The target is a GYD domain-containing protein from a Dehalococcoidia bacterium.

Target sequence: MATYVTLVKFTSEGLKSIGDFGKEWEEGAKRVAQMGIKTIGAYGLLGPYNMMFIYEAPDEKAAASVPLSFSSRKGGAQMEPWTAIPLEEFVKLTGRLKG

Starting nanobody, numbered sequentially: QVQLVESGGGLVQAGGTLKLSCAASGSDAGINYAAWYRQAPGKQRELVASIFLGVLTYYADSVKGRFTISKDNAENTLYLRMNSLKPEDTAVYYCKAARFTLGGALSYWGQGTQVTVSS

A model of the two together, with the target as the first chain:
């Protein structure tokens, strides 16, 4: 299980349409659950992005189900997935790069 | 369960002002979307205004500049202030609340309140 973050930015079209996509959202949630996603947290953001999801997934294919399942086909939400590495592990990784 | 009850509708002259209220009761934890829809006779229900995440607002072009959506978290009440009302605004107005999460979507509708604008 690795940690992933998806940043979400809504367009004007996304805000217009999100209230009408409850069924599509439920189907996306089912796909996410079938892929073994464990939600760690969801946050509203102040800044250029509107929401952030933090979650665990068994691999990158499973993690991709989050941005792919909740993207609007009408261009309503921009989903930016990120792999998150715990800080202590990240520092060890960069130490190996030094040599 | 969340129950939504609209109020504040009525008969008003063109150019007038109304303020609609939508009181939420019950288990409303996690509600992150609220909206006003309207349905005129013989027409499809249409989105009038919405507020998502408490800060992201949307207005239909036909009401922009005249209508204002707001939410009072202490009273758990959604409002729609309608200024410069036109006969074309005559409709039943419905309140909607929803929760959108990675786990799914839940939504609730009120029963509606009539707004009639006379010329």
């Amino acid at each position: 299980m690795a940690t992933y973050v998806t940043l979400v930015k809504f367009t004007s079209e996304g805000l217009k349409s999100i209230g009408d996509f409850g069924k599509e959202w439920e189907e996306g949630a089912k796909r996410v659950a079938q892929m073994g996603i464990k939600t760690i947290g969801a946050y509203g953001l102040l800044g250029p992005y509107n929401m952030m999801f933090i979650y665990e997934a068994p691999d990158e294919k499973a993690a991709a189900s989050v941005p792919l399942s909740f993207s609007s086909r009408k261009g309503g939400a921009q989903m930016e997935p990120w792999t998150a590495i715990p800080l202590e592990e990240f520092v060890k990784l960069t130490g190996r790069l030094k040599g | 369960q969340v129950q939504l009850v609209e109020s504040g509708g009525g008969l008003v002259q063109a150019g007038g002002t109304l303020k609609l209220s939508c009181a939420a009761s019950g288990s409303d934890a996690g509600i992150n979307y609220a909206a006003w829809y309207r349905q005129a006779p013989g027409k499809q229900r249409e989105l009038v205004a919405s507020i998502f995440l408490g800060v992201l607002t949307y207005y239909a072009d036909s009401v922009k500049g005249r209508f204002t959506i707001s939410k009072d978290n202490a009273e758990n009440t959604l409002y729609l202030r309608m200024n410069s009302l036109k006969p074309e605004d005559t409709a039943v107005y419905y309140c909607k609340a929803a929760r959108f999460t990675l786990g799914g979507a839940l939504s609730y509708w009120g029963q509606g309140t009539q707004v009639t604008v006379s010329s």

All structures and effects on binding described here are computed, and however plausible, they have not been measured.

## Mutant 1

What happens with Y to W at position 33, F to L at 52 and F to L at 100? Binder Y33 rests on target I18 and G19, F52 on F10, L15, I18 and M51, and F100 on I18 and W25.

This mutant scores below the parent sequence, the best design so far. W33 keeps its contacts, but L52 loses I18 and M51, L100 loses W25, and binder L102 leaves target T39. The smaller leucines may underfill the surface, though no edit is isolated.

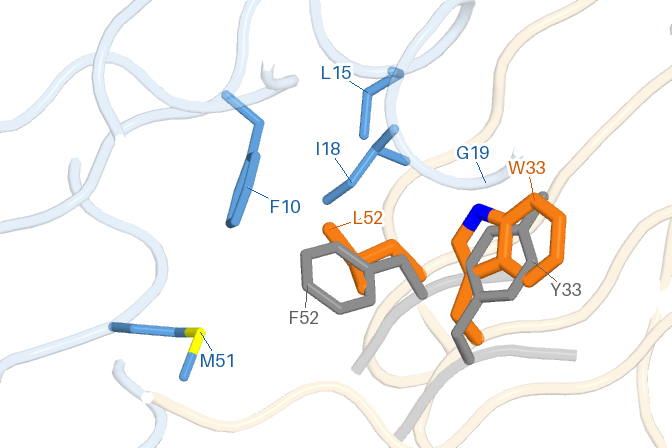
F to L at 52 and Y to W at 33 near target F10, L15, I18, G19 and M51, with old side chains gray, new ones orange and target residues blue. Throughout, dashed lines are the polar contacts of just the one model drawn; only those that persist from model to model count as bonds in the text.

## Mutant 2

Binder Y58 lies against target L15 and K16. Does Y to F at position 58 matter?

The score is about level, and the parent sequence stays. F58 touches the same residues, so the hydroxyl appears dispensable.

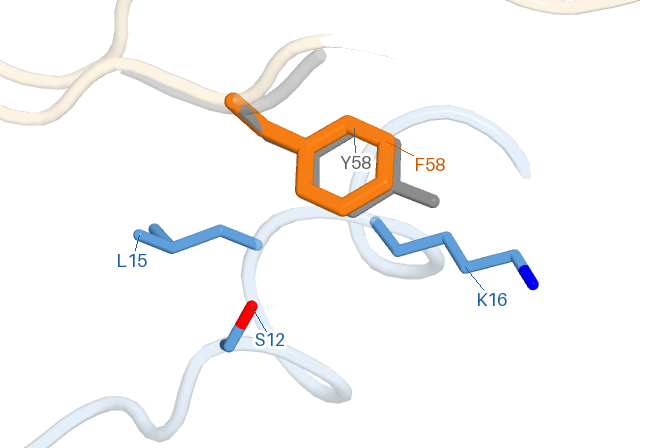
Y to F at 58, with target S12, L15 and K16.

## Mutant 3

What about L to N at position 56, where the leucine meets target L15 and N50?

The mutant is far inferior by the score. It cannot be placed reliably on the target, perhaps because a polar amide is a poor partner for L15.

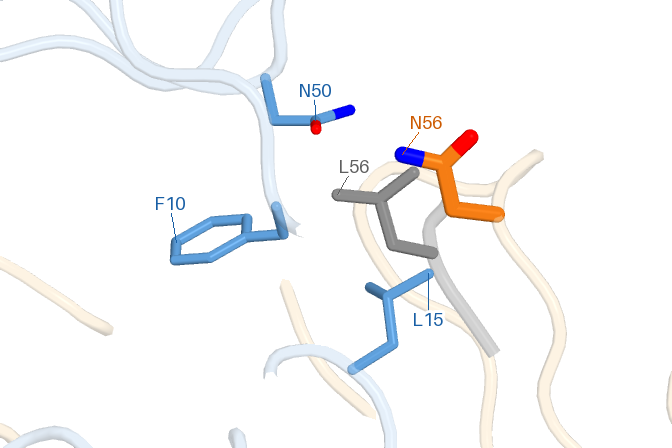
L to N at 56, with target F10, L15 and N50.

## Mutant 4

Binder K96 hydrogen-bonds to the backbone of target G19. How does K to S at position 96 fare?

It scores below the parent sequence. S96 has no lasting contact, probably being too short. Binder Y37 also loses its hydrogen bond to target D20 and binder L47 leaves K16, while L102 gains target Y55.

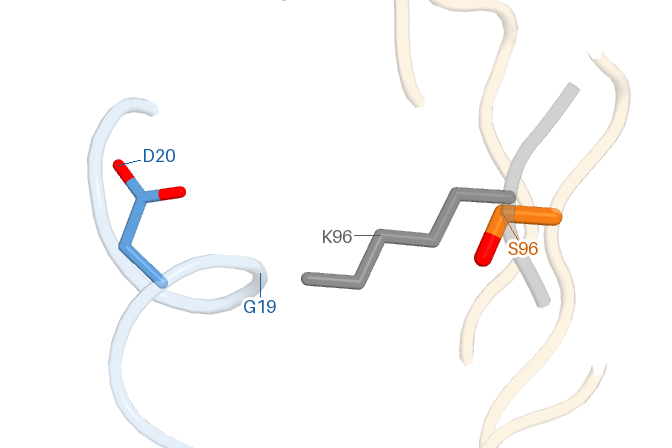
K to S at 96, with target G19 and D20.

## Mutant 5

What follows from Y to L at position 58, replacing the ring beside target L15 and K16?

By the score, this mutant is inferior. L58 still meets both residues, but binder F52 loses target M51. Since phenylalanine was tolerated, a flat ring may seat this region better.

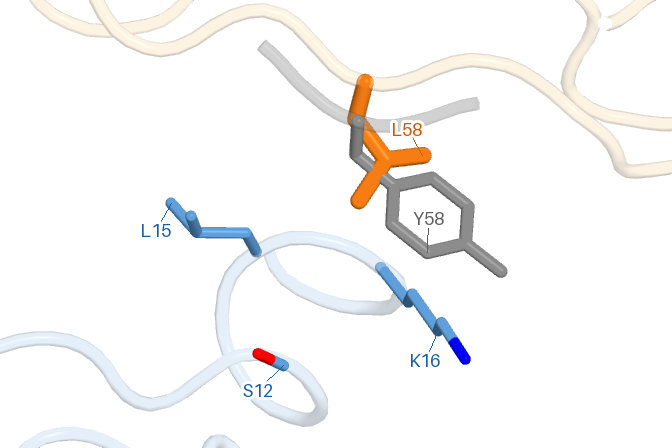
Y to L at 58, with target S12, L15 and K16.

## Mutant 6

Binder F52 sits among target F10, L15, I18 and M51. What does F to Y at position 52 do?

The mutant falls far below the parent sequence by the score, and its placement is uncertain. The added hydroxyl probably lacks room or a polar partner in this hydrophobic patch.

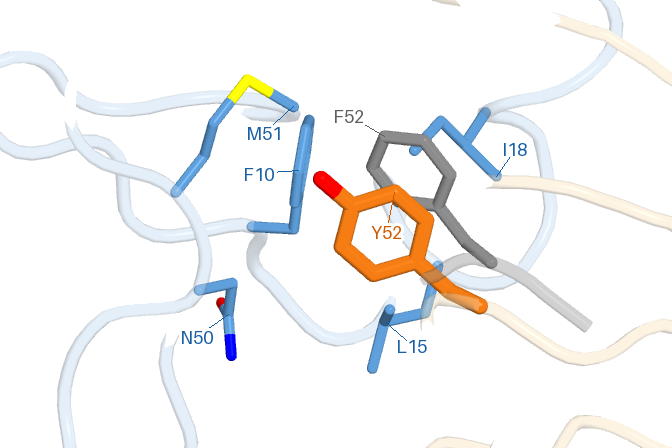
F to Y at 52, with target F10, L15, I18, N50 and M51.

## Mutant 7

How do L to V at position 53, T to V at 57 and L to R at 102 combine? Binder L53 contacts target N50 and M51, T57 grazes L15, and L102 meets target T39, F53 and F70.

Together they score far below the parent sequence, yielding no dependable model of the complex. A charge near aromatic rings could be costly, as could shortening position 53; the effects cannot be separated.

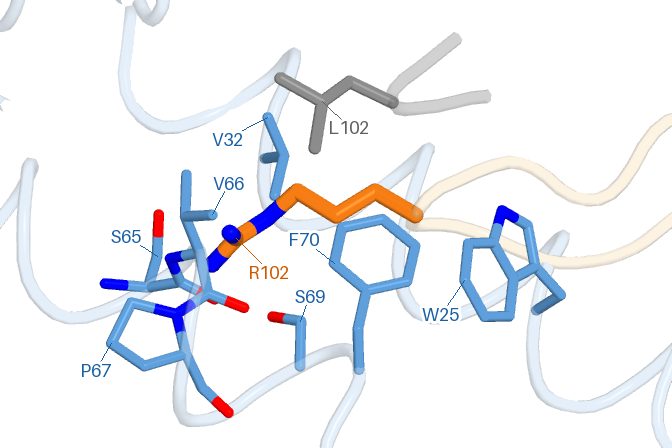
L to R at 102, overlaid on the parent sequence's pose, with target W25, V32, S65, V66, P67, S69 and F70.

## Mutant 8

What about Y to F at position 33, F to L at 52 and F to R at 100? The old rings all touch target I18, and variously F10, L15, G19, W25 and M51.

This combination is far inferior by the score, with no trustworthy binding arrangement. Losing hydrophobic cover around I18 is a plausible cause, but no single edit can be blamed.

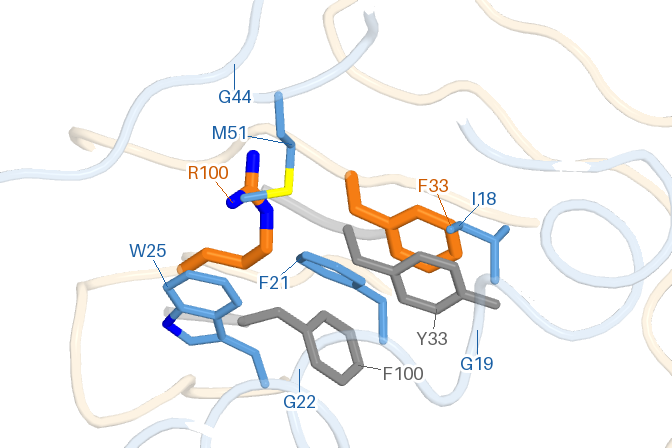
F to R at 100 and Y to F at 33, with target residues including I18, G19 and W25.

## Mutant 9

The backbone of binder T101 hydrogen-bonds to target W25. Does T to G at position 101 change anything?

The mutant scores about the same, so the parent sequence is kept. G101 makes the same bond, suggesting that the side chain contributes little.

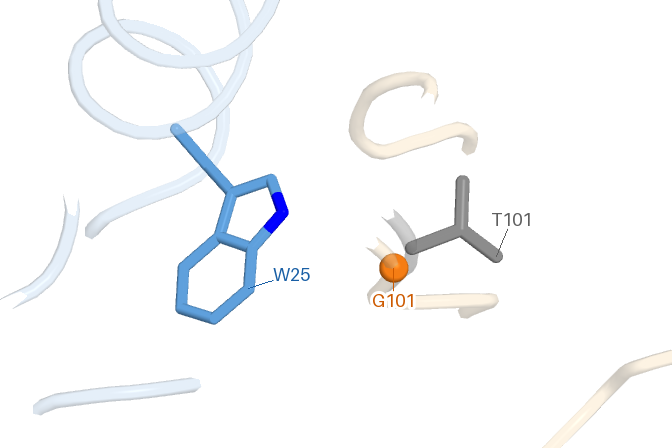
T to G at 101, with target W25.

## Mutant 10

Binder G103 only brushes target A29. What comes of G to F at position 103?

The result is inferior by the score. F103 reaches target V32, A33 and I37, but binder A105 loses its backbone hydrogen bond to target E26. The bulky ring may gain its contacts by displacing the CDR3 loop.

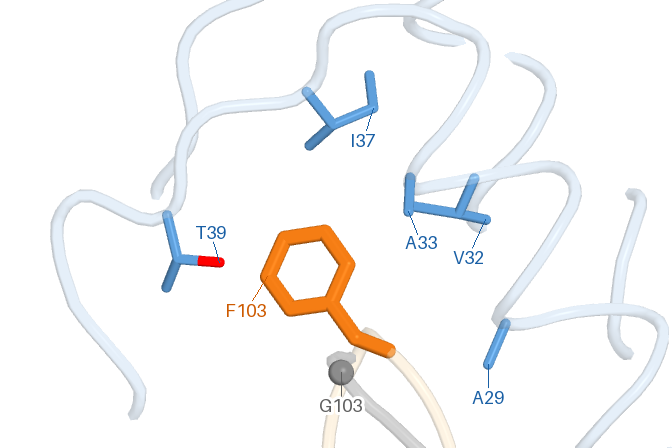
G to F at 103, with target A29, V32, A33, I37 and T39.

## Mutant 11

What happens with Y to F at position 58, A to I at 98 and G to T at 103? Binder Y58 meets target L15 and K16, A98 has no consistent partner, and G103 skims A29.

This mutant scores above the parent sequence and replaces it, carrying all three edits forward. I98 now rests on target G19, while F58 and T103 keep the earlier contacts. Binder Y37 loses target D20, L53 loses N50, and L102 loses target F53. As the edit at 58 was neutral alone, the gain may come from 98 or 103, but neither is isolated.

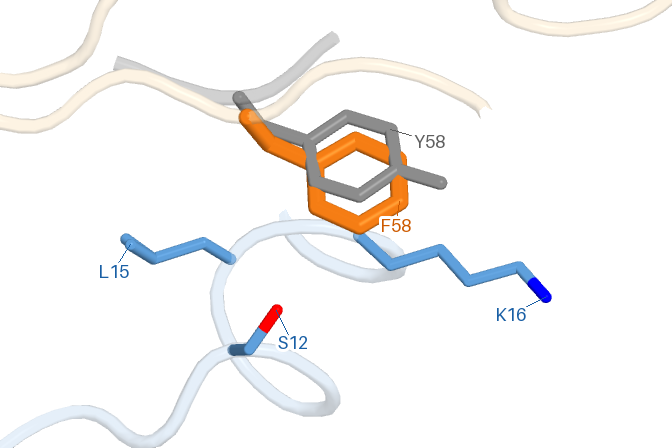
Y to F at 58, with target S12, L15 and K16.

## Mutant 12

How do S to Y at position 50, L to I at 53 and F to I at 58 fare? Binder S50 grazes target L15, L53 contacts M51, and F58 meets L15 and K16.

They score far below the parent sequence, and the complex cannot be modelled with confidence. Crowding near L15 or losing the ring at 58 might contribute.

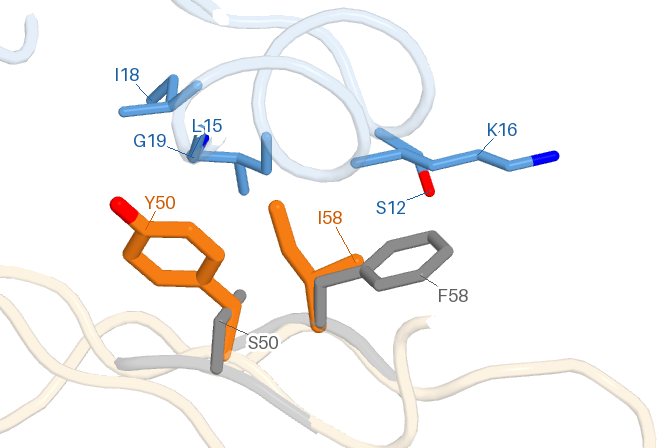
F to I at 58 and S to Y at 50, overlaid on the parent sequence's pose, with target S12, L15, K16, I18 and G19.

## Mutant 13

What does L to A at position 53 do, given that the leucine touches target M51?

By the score, the mutant is far inferior. A53 has no stable contact, although binder L102 regains target F53. A methyl group is probably too short to reach M51.

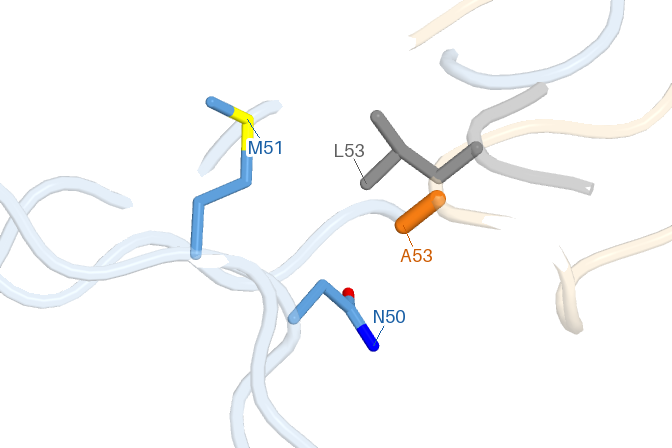
L to A at 53, with target N50 and M51.

## Mutant 14

What about L to T at position 56, F to Y at 100 and T to I at 103? Binder L56 meets target L15 and N50, F100 meets I18 and W25, and T103 brushes A29.

The mutant scores far below the parent sequence. Y100 adds target F21 and a hydrogen bond to the I18 backbone, I103 also grazes T39, and T56 keeps only L15. Binder L47, L53 and F58 lose target K16, M51 and L15 respectively. Those losses may outweigh the gains, which include binder L53 reaching target G44 and L102 reaching target F53 and Y55.

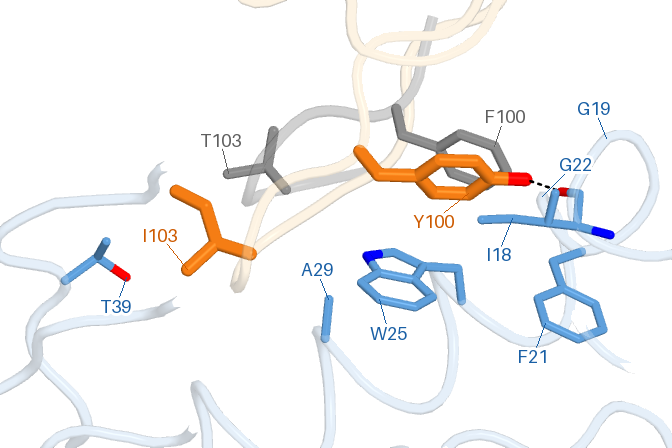
F to Y at 100 and T to I at 103, with target residues including I18, F21, W25, A29 and T39.

## Mutant 15

The backbone of binder G104 hydrogen-bonds to target W25. What follows from G to K at position 104?

The mutant is superior by the score and becomes the parent sequence. K104 loses that bond and only lightly touches target W25 and E26, so contacts do not explain the gain. Attraction to the acidic E26 is one possibility.

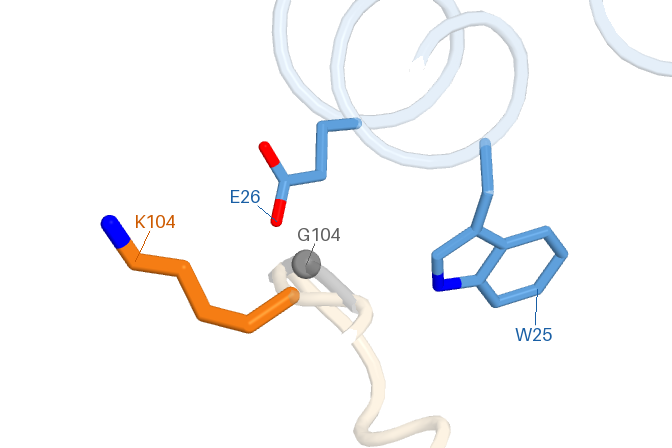
G to K at 104, with target W25 and E26.

## Mutant 16

How do F to L at position 52, I to F at 98 and F to L at 100 combine? Binder F52 contacts target F10, L15, I18 and M51, I98 contacts G19, and F100 contacts I18 and W25.

This mutant is far inferior by the score. The nanobody shifts: L52 meets target F10 and F21, F98 meets G22, and L100 meets F21 and W25. Binder K96 loses its bond to G19, and L47 leaves K16. The exchanged side chains seem to fit the original arrangement poorly.

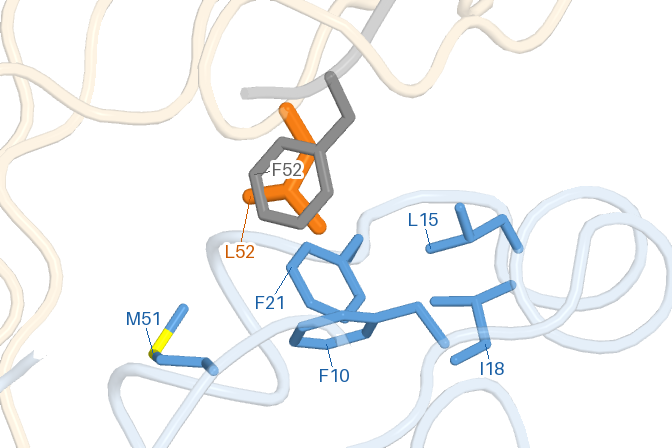
F to L at 52, with target F10, L15, I18, F21 and M51.

## Mutant 17

What does G in place of the leucine against target M51 do, with the edit L to G at position 53?

It scores far below the parent sequence. G53 makes no persistent contact, binder F58 loses target L15, and binder A105 gains W25 but loses its bond to E26. As with alanine, the missing bulk probably leaves M51 uncovered.

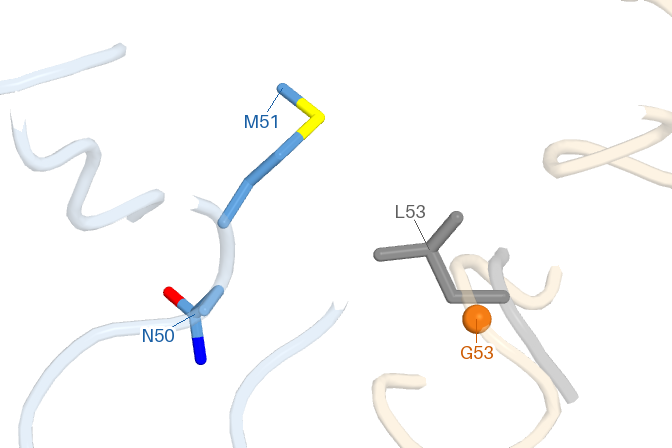
L to G at 53, with target N50 and M51.

## What this target wants

The best design is mutant 15, which scores far above the start and has a confidently predicted interface. It carries Y to F at 58, A to I at 98, G to T at 103 and G to K at 104.

Final sequence: QVQLVESGGGLVQAGGTLKLSCAASGSDAGINYAAWYRQAPGKQRELVASIFLGVLTFYADSVKGRFTISKDNAENTLYLRMNSLKPEDTAVYYCKAIRFTLTKALSYWGQGTQVTVSS

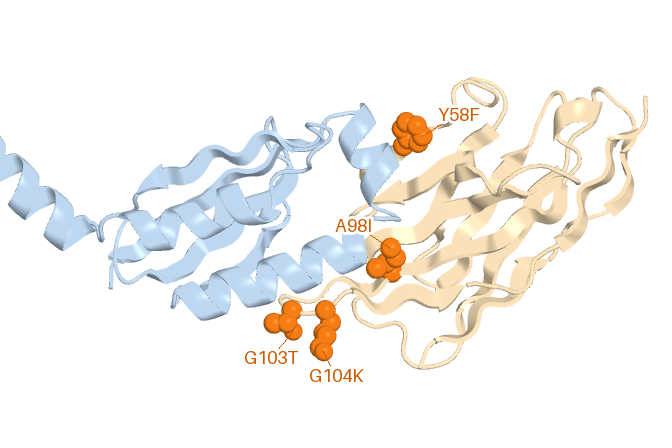
The final complex, with the target pale blue, the binder pale orange and side chains differing from the start as orange spheres.

The predictions favor hydrophobic cover for target F10, L15, I18 and M51. In the binder's CDR2, that means phenylalanine at 52, leucines at 53 and 56, and an aromatic ring at 58. Binder Y33 and L47 extend the cover over target I18, G19 and K16.

In CDR3, they favor K96 reaching the backbone of target G19, and lysine at 104 near E26. Binder I98, F100, L102 and T103 belong to the best design, though none was tested alone. Backbone hydrogen bonds from binder positions 101 and 105 hold target W25 and E26.

The predictions argue against a hydroxyl at 52, small residues at 53, a polar amide at 56, serine at 96 and a bulky ring at 103. Added contacts do not by themselves improve predicted binding, especially when established ones are lost.